# Fitting a nanobody to a Streptomyces extradiol dioxygenase

The surface this nanobody covers on its target, an extradiol dioxygenase from Streptomyces, is built from two helical stretches, a little strand and neighbouring loops. It mixes aliphatic side chains with charged and polar ones. Every structure and binding outcome described here is a computational prediction, not a measurement.

Target sequence: MLVLDCAEPEPVAEFYAKLIGAELPDQRGMELIEITGRHGTRMAFRRDHGAAPPAWPRPDDSQQAHLHLVVPKDRMDDVERQVIDYGGRPMESQRSESGEQLRLFSDPAGHPFALRSV

Starting nanobody: QVQLVESGGGLVQAGDSLRLSCAASGRINPNLPAGWFRQALGKEREFVAVITEGGGITYYTDSVKGRFTISRDNAKNTVYLQMNSLKPEDTAVYYCARIDYLLPLSLRSEEEYDYWGQGTQVTVSS

In silico complex, binder last:
Amino acid sequence: MLVLDCAEPEPVAEFYAKLIGAELPDQRGMELIEITGRHGTRMAFRRDHGAAPPAWPRPDDSQQAHLHLVVPKDRMDDVERQVIDYGGRPMESQRSESGEQLRLFSDPAGHPFALRSV
Amino acid sequence: QVQLVESGGGLVQAGDSLRLSCAASGRINPNLPAGWFRQALGKEREFVAVITEGGGITYYTDSVKGRFTISRDNAKNTVYLQMNSLKPEDTAVYYCARIDYLLPLSLRSEEEYDYWGQGTQVTVSS
Repeated sequence: MLVLDCAEPEPVAEFYAKLIGAELPDQRGMELIEITGRHGTRMAFRRDHGAAPPAWPRPDDSQQAHLHLVVPKDRMDDVERQVIDYGGRPMESQRSESGEQLRLFSDPAGHPFALRSV
Repeated sequence: QVQLVESGGGLVQAGDSLRLSCAASGRINPNLPAGWFRQALGKEREFVAVITEGGGITYYTDSVKGRFTISRDNAKNTVYLQMNSLKPEDTAVYYCARIDYLLPLSLRSEEEYDYWGQGTQVTVSS
């Protein structure tokens, strides 16, 4: 299960729940909020008042992991628009060596993730 | 609380056209995919068509390509299926359906769809 550290986990949990089709149980104020997506993907959001997101892709702060969310190539623009509307913030876009596109975002708590075209 | 209501079905002759409508009410994101499925008597429900946000991207089952056109009017929160050159094999109950999350694995699989209408009958006589 992926666990993300957040100063305020409730808005981050809501963001990912809309992406993966999870129900949001009433866990407000809890130290750990867990969600399960439509196809069994599990995520959790741990309350950490000292949490700070990495500055990656900047060279002065590395991250150890980030999500790639797979999206059909012809849906990339529609999905990006909804990600932004949900509170994601676009960063830079990259093209993989296989011709796939990566579009980088930060979630509402600043965690980097990508939409990866197929 | 979300309700989908199909309309526009009926009895027609082979070669005729019909336009199905599906009006949505309640709290639903109008910017997510919407689709049509159909079920012939004694058969499993099957995918017909899906339209994504903005109306630019559509998918169809092979047997209806070139004859059916899915479209949407987001201001009315309504999805349409224009059915041209109807065949007796198109006889079925037609259901509209909506997905309520951003990243389904397949737009063609009925298990991805959260809300369903009650259906409208289309009968095509030879």

Residues are numbered sequentially along each chain, without an antibody numbering scheme. Each step mutates the nanobody and is compared with the parent, meaning the best design so far.

## Step 1: p.Leu32Asn and p.Tyr101Glu

The nanobody's Leu32, in CDR1, only grazes target Tyr86. Its Tyr101, in CDR3, lies against target Ile20, Gly21 and Arg38 and hydrogen bonds to His39. With both mutated, predicted affinity is far lower than the parent's.

No reliable complex emerges. Trading a broad aromatic ring for a carboxylate plausibly costs packing, although the two mutations cannot be judged separately.

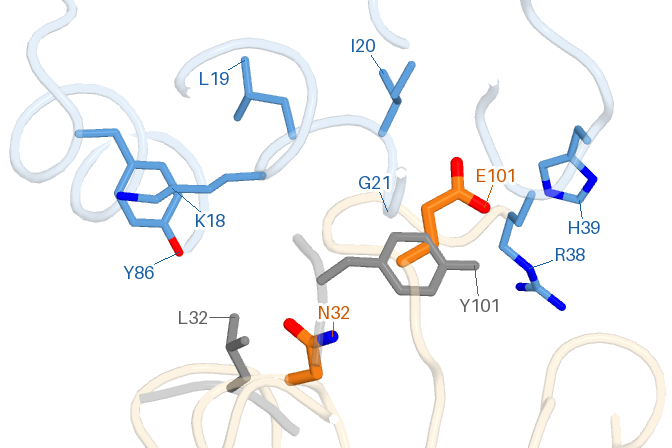
The p.Tyr101Glu and p.Leu32Asn sites with target Ile20, Arg38, His39 and Tyr86, showing old side chains in gray, new ones in orange and target residues in blue. These views use one predicted model apiece and draw its polar contacts as dashes; the description keeps to bonds found in a majority of the models.

## Step 2: p.Leu103Trp

Leu103 in CDR3 makes a backbone-to-backbone hydrogen bond with target Leu19, and its side chain nestles among Leu19, Leu69 and Val79. Tryptophan here is predicted to be severely damaging.

The model cannot place the variant with confidence. Tryptophan is hydrophobic too, but its rigid double ring is probably too large for this aliphatic pocket.

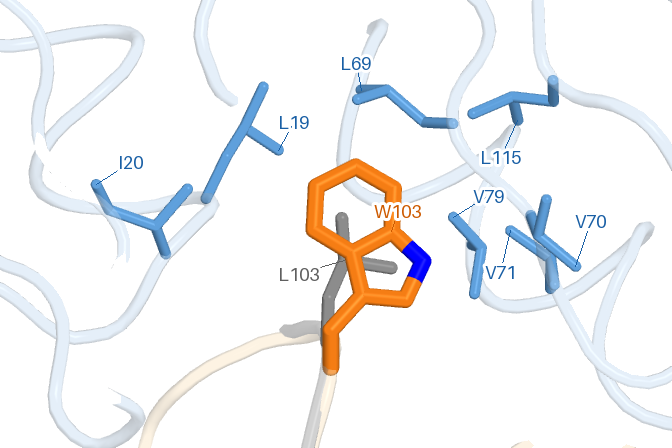
A close-up of p.Leu103Trp with target Leu19, Leu69, Val71 and Val79.

## Step 3: p.Leu102Asp

The neighbouring CDR3 residue, Leu102, touches target Leu19, Val79, Gln82 and Tyr86, while its backbone hydrogen bonds to Lys18 and Arg75. On changing it to aspartate, predicted affinity decreases sharply.

The binding mode becomes uncertain. A charge beside the target's Leu19 and Val79 would likely have to shed water with little compensation.

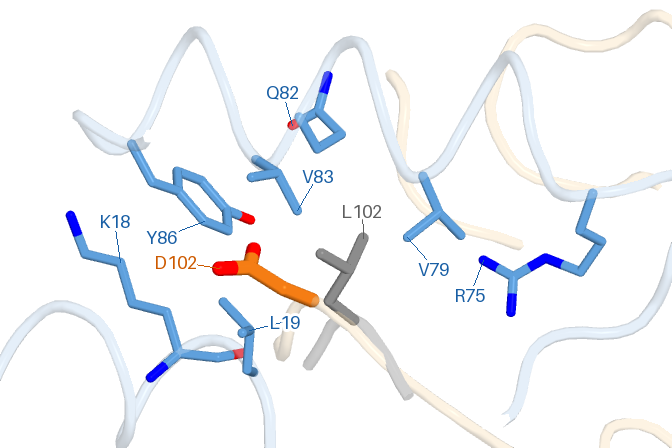
The p.Leu102Asp variant overlaid on the parent's pose, with target Leu19, Val79, Gln82 and Tyr86.

## Step 4: p.Tyr101Leu

This step changes only Tyr101, the ring that spans target Ile20, Gly21 and Arg38 and bonds to His39. The leucine variant underperforms in silico by a wide margin.

It yields no trustworthy placement. Hydrophobicity alone seems insufficient, since leucine offers neither tyrosine's flat face nor its hydroxyl.

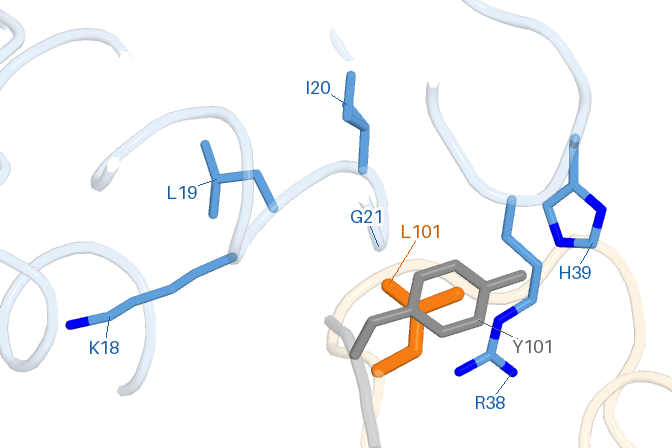
Position 101 in p.Tyr101Leu, beside target Ile20, Gly21, Arg38 and His39.

## Step 5: p.Leu32Ile and p.Asp114Glu

Leu32, at the edge of target Tyr86, becomes its isomer. Asp114 in CDR3, which forms a salt bridge with target Arg38, grows by one carbon. The pair is predicted to be deleterious.

Ile32 has no consistent partner, and Glu114 only brushes Arg38. The nanobody's Glu112 gains packing against target His39, but Tyr101 loses its hydrogen bond to that histidine. Keeping the charge has not kept the salt bridge, perhaps because the longer side chain misplaces it, though either mutation could account for the decline.

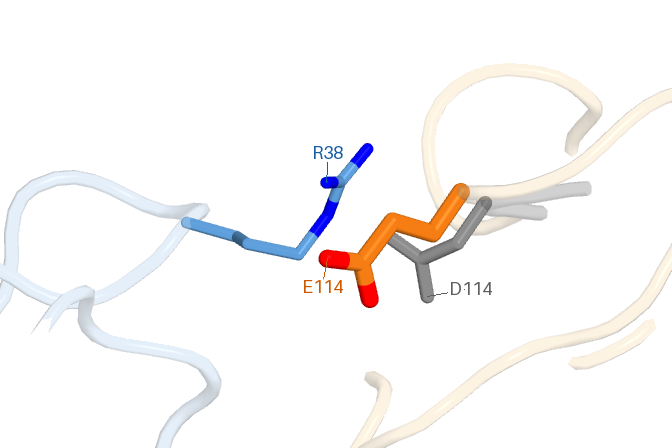
The p.Asp114Glu mutation next to target Arg38.

## Step 6: p.Leu102Phe and p.Glu112Gly

Leu102 sits between target Leu19 and the helix carrying Val79, Gln82 and Tyr86. Glu112, further along CDR3, hydrogen bonds to target His39. Predicted affinity is much lower with phenylalanine and glycine in their places.

No convincing complex is found. The ring may crowd its site, and glycine removes a hydrogen-bonding side chain and may loosen the loop. Either could be responsible.

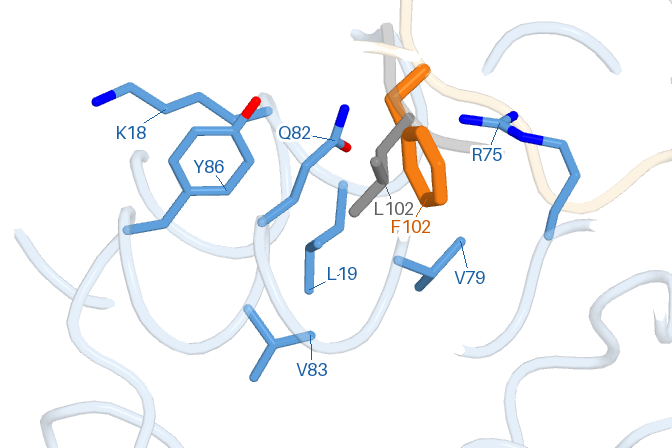
A view of p.Leu102Phe among target Leu19, Val79, Gln82 and Tyr86.

## Step 7: p.Glu53Lys and p.Asp114Tyr

Glu53 in CDR2 forms a salt bridge with target Arg81 but also presses against the like-charged Asp78. Asp114 pairs with target Arg38. Replacing both acids is predicted to be neutral, and the parent stays.

Lys53 still rests on Asp78 and now has a like charge nearby in Arg81, apparently exchanging one repulsion for another. Tyr114 makes only glancing contact with target Glu23 and Arg38. Meanwhile the nanobody's Asp100 takes over the salt bridge to Arg38, and Asn31 gains a backbone hydrogen bond with target Gln82. These gains may offset the losses.

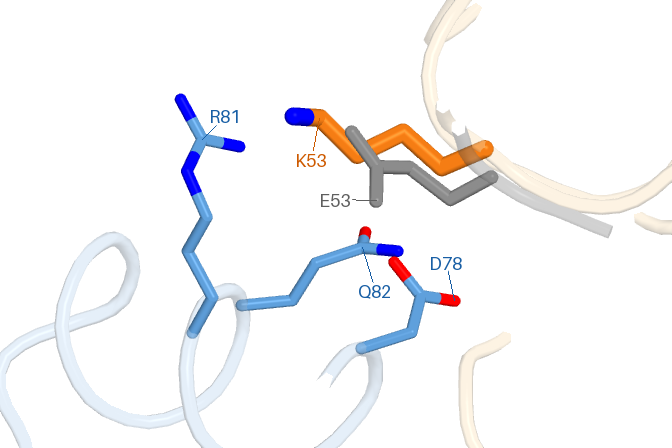
The p.Glu53Lys mutation with target Asp78, Arg81 and Gln82.

## Step 8: p.Asn29Ser

Asn29 in CDR1 hydrogen bonds to target Gln82 and Tyr86. Serine is predicted to be tolerated, with no real gain, so it is not carried forward.

The shorter side chain keeps no stable contact with the target. The lost bonds seem to be worth little, perhaps because water can replace them.

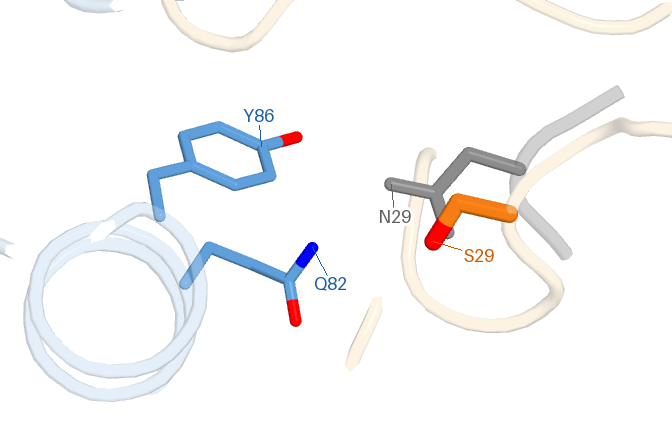
A close-up of p.Asn29Ser near target Gln82 and Tyr86.

## Step 9: p.Leu103Met

Here Leu103, enclosed by target Leu19, Leu69 and Val79, gives way to an unbranched side chain of similar size. Predicted affinity decreases.

Met103 keeps the backbone bond to Leu19 and the packing on Leu19 and Leu69, but touches Val71 in place of Val79. The nanobody's Leu32 also settles against target Gln82. Together with the tryptophan result, this suggests that the pocket selects for leucine's compact, branched shape.

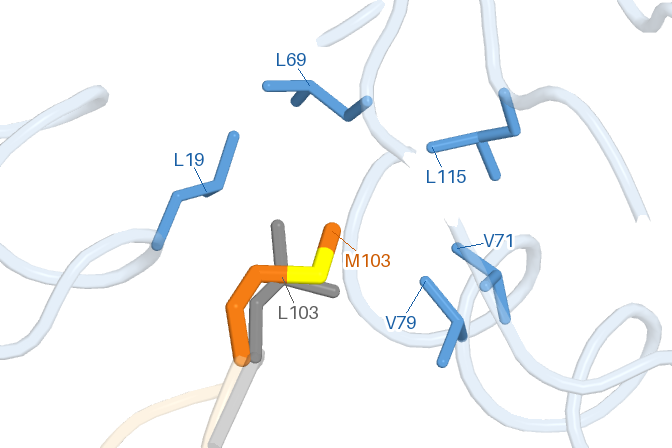
The p.Leu103Met side chains with target Leu19, Leu69, Val71 and Val79.

## Step 10: p.Leu102Val

Leu102, which contacts target Leu19, Val79, Gln82 and Tyr86, is shortened by one carbon. The valine variant outperforms the parent in silico and becomes the new parent.

Val102 retains all those partners, along with the backbone bonds to Lys18 and Arg75. Elsewhere, the nanobody's Leu32 now packs against target Gln82, and its Leu107 against Arg75. A smaller nonpolar residue may let the loops sit closer, and valine's branching may steady the extended backbone. A snug, nonpolar site would also fit the aspartate and phenylalanine results.

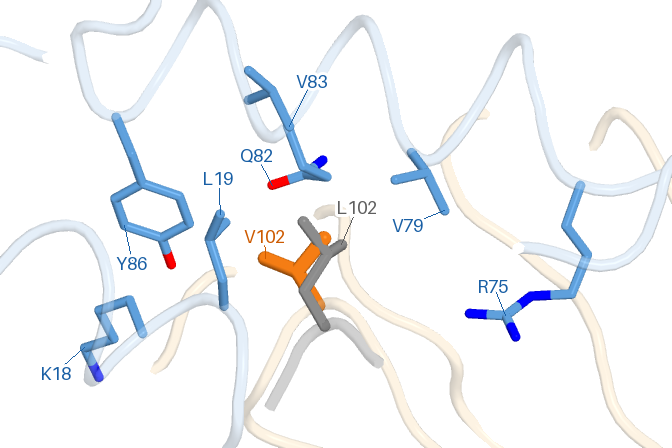
Position 102 in p.Leu102Val, with target Lys18, Leu19, Arg75, Val79, Gln82 and Tyr86.

## Step 11: p.Leu32Ser

In the Val102 parent, Leu32 leans on target Gln82. With serine there, predicted affinity is lower.

Ser32 scarcely reaches Gln82, and the nanobody's Asn29 loses its hydrogen bond to the same residue. Since that bond seemed dispensable in step 8, the likelier cost is leucine's packing, which may also support CDR1.

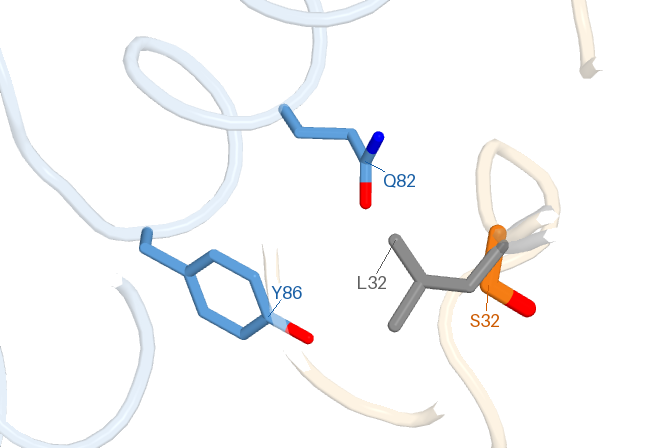
The p.Leu32Ser mutation beside target Gln82 and Tyr86.

## Step 12: p.Tyr101Lys

Lysine now replaces Tyr101, the partner of target Ile20, Gly21, Arg38 and His39. The mutation is predicted to be strongly deleterious.

The complex is no longer modelled with confidence. Repulsion from Arg38 may contribute, but the variants with glutamate, leucine and lysine here all fare poorly, which points to the missing phenol ring as the shared cause.

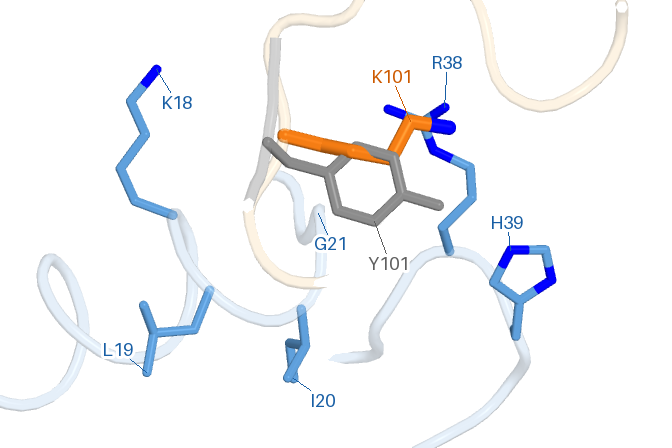
The p.Tyr101Lys variant superimposed on the parent's pose, with target Ile20, Gly21, Arg38 and His39.

## Step 13: p.Leu32Phe and p.Glu112Thr

These mutations alter Leu32, which rests on target Gln82, and Glu112, which hydrogen bonds to target His39. Together they cause a steep decrease in predicted affinity.

There is no dependable structure to inspect. Phenylalanine may be too bulky and threonine too short, but this pairing cannot tell us which matters.

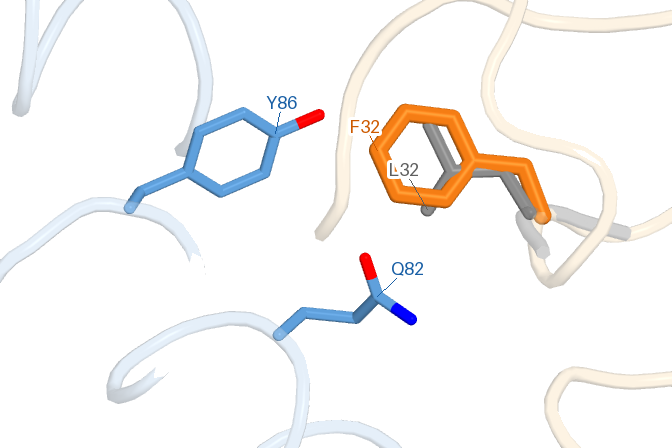
A view of p.Leu32Phe with target Gln82 and Tyr86.

## Step 14: p.Glu112Ser

Glu112, with its hydrogen bond to target His39, is now mutated alone. The serine variant badly underperforms in silico.

Ser112 only skims Arg38 and His39. New backbone hydrogen bonds, from the nanobody's Val102 to target Leu19 and from Leu105 to His39, do not compensate. Glutamate's reach and negative charge probably suit this basic loop. Losing them could also explain steps 6 and 13, leaving the phenylalanines there unjudged.

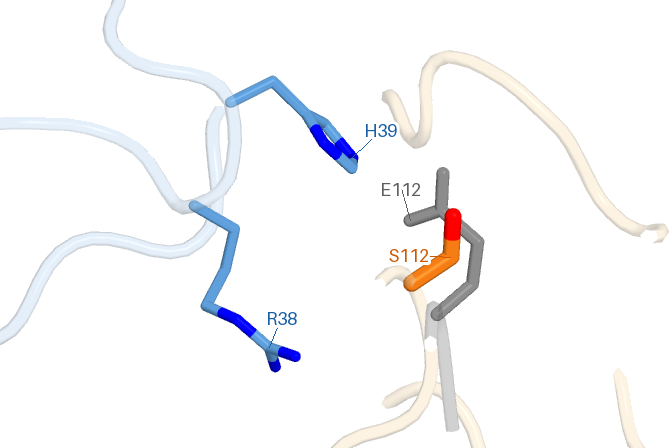
The p.Glu112Ser mutation facing target Arg38 and His39.

## Step 15: p.Ile57His and p.Glu112Thr

Ile57 in CDR2 lies against target Asp74, while Glu112 bonds to target His39. The double mutation is predicted to be highly damaging.

The variant has no well-defined position on the target. Removing Glu112 may be explanation enough, so little can be concluded about histidine at 57.

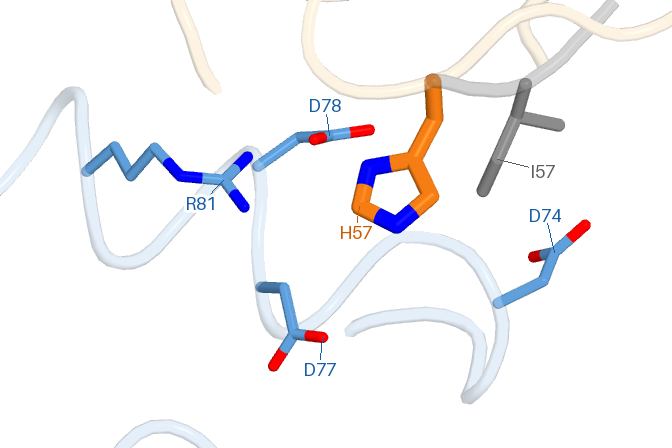
A close-up of p.Ile57His with target Asp74, Asp77, Asp78 and Arg81.

## Step 16: p.Asn31Lys and p.Thr52Ser

Asn31 in CDR1 makes only faint contact with target Gln82, and Thr52 in CDR2 hydrogen bonds to target Asp78. Predicted affinity increases, and both mutations are kept.

Lys31 forms a salt bridge with target Asp85, while Ser52 preserves the bond to Asp78 with one methyl group fewer. The new charge pair is an appealing explanation, but neither mutation is tested alone.

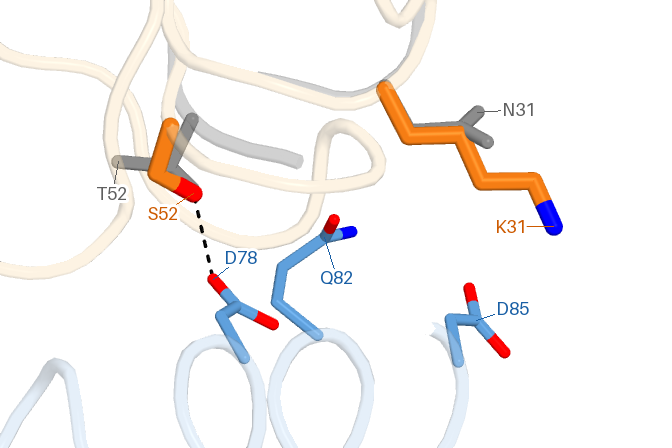
The p.Thr52Ser and p.Asn31Lys mutations with target Asp78, Gln82 and Asp85.

## The resulting design

The best design carries p.Asn31Lys, p.Thr52Ser and p.Leu102Val. Its predicted affinity is higher than that of the starting nanobody, and its interface is modelled with moderate confidence.

Final nanobody: QVQLVESGGGLVQAGDSLRLSCAASGRINPKLPAGWFRQALGKEREFVAVISEGGGITYYTDSVKGRFTISRDNAKNTVYLQMNSLKPEDTAVYYCARIDYVLPLSLRSEEEYDYWGQGTQVTVSS

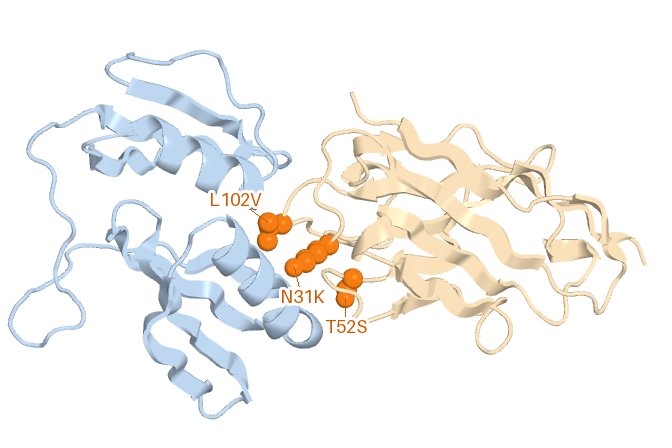
The whole final complex, with the target in pale blue, the nanobody in pale orange and side chains that differ from the start as orange spheres.

## What this target wants from a binder

The predictions favor a core of three consecutive CDR3 residues: tyrosine at 101 across target Ile20, Gly21, Arg38 and His39, a compact nonpolar valine at 102 between Leu19 and Tyr86, and leucine at 103 among Leu19, Leu69 and Val79. The backbone at 102 and 103 bonds to target Lys18 and Leu19.

Around that core, they favor glutamate at 112 for the target's Arg38 and His39, and leucine at 32 against Gln82. The best design also pairs Lys31 with target Asp85, Ser52 with Asp78, Tyr59 with Asp74 and Asp114 with Arg38, though their individual worth is unresolved. Position 29 accepts serine, and 53 and 114 tolerate one joint change.

The models argue against replacing the ring at 101 with an aliphatic or charged side chain, putting an acid at 102, using tryptophan or methionine at 103, and shortening the side chain at 32 or 112.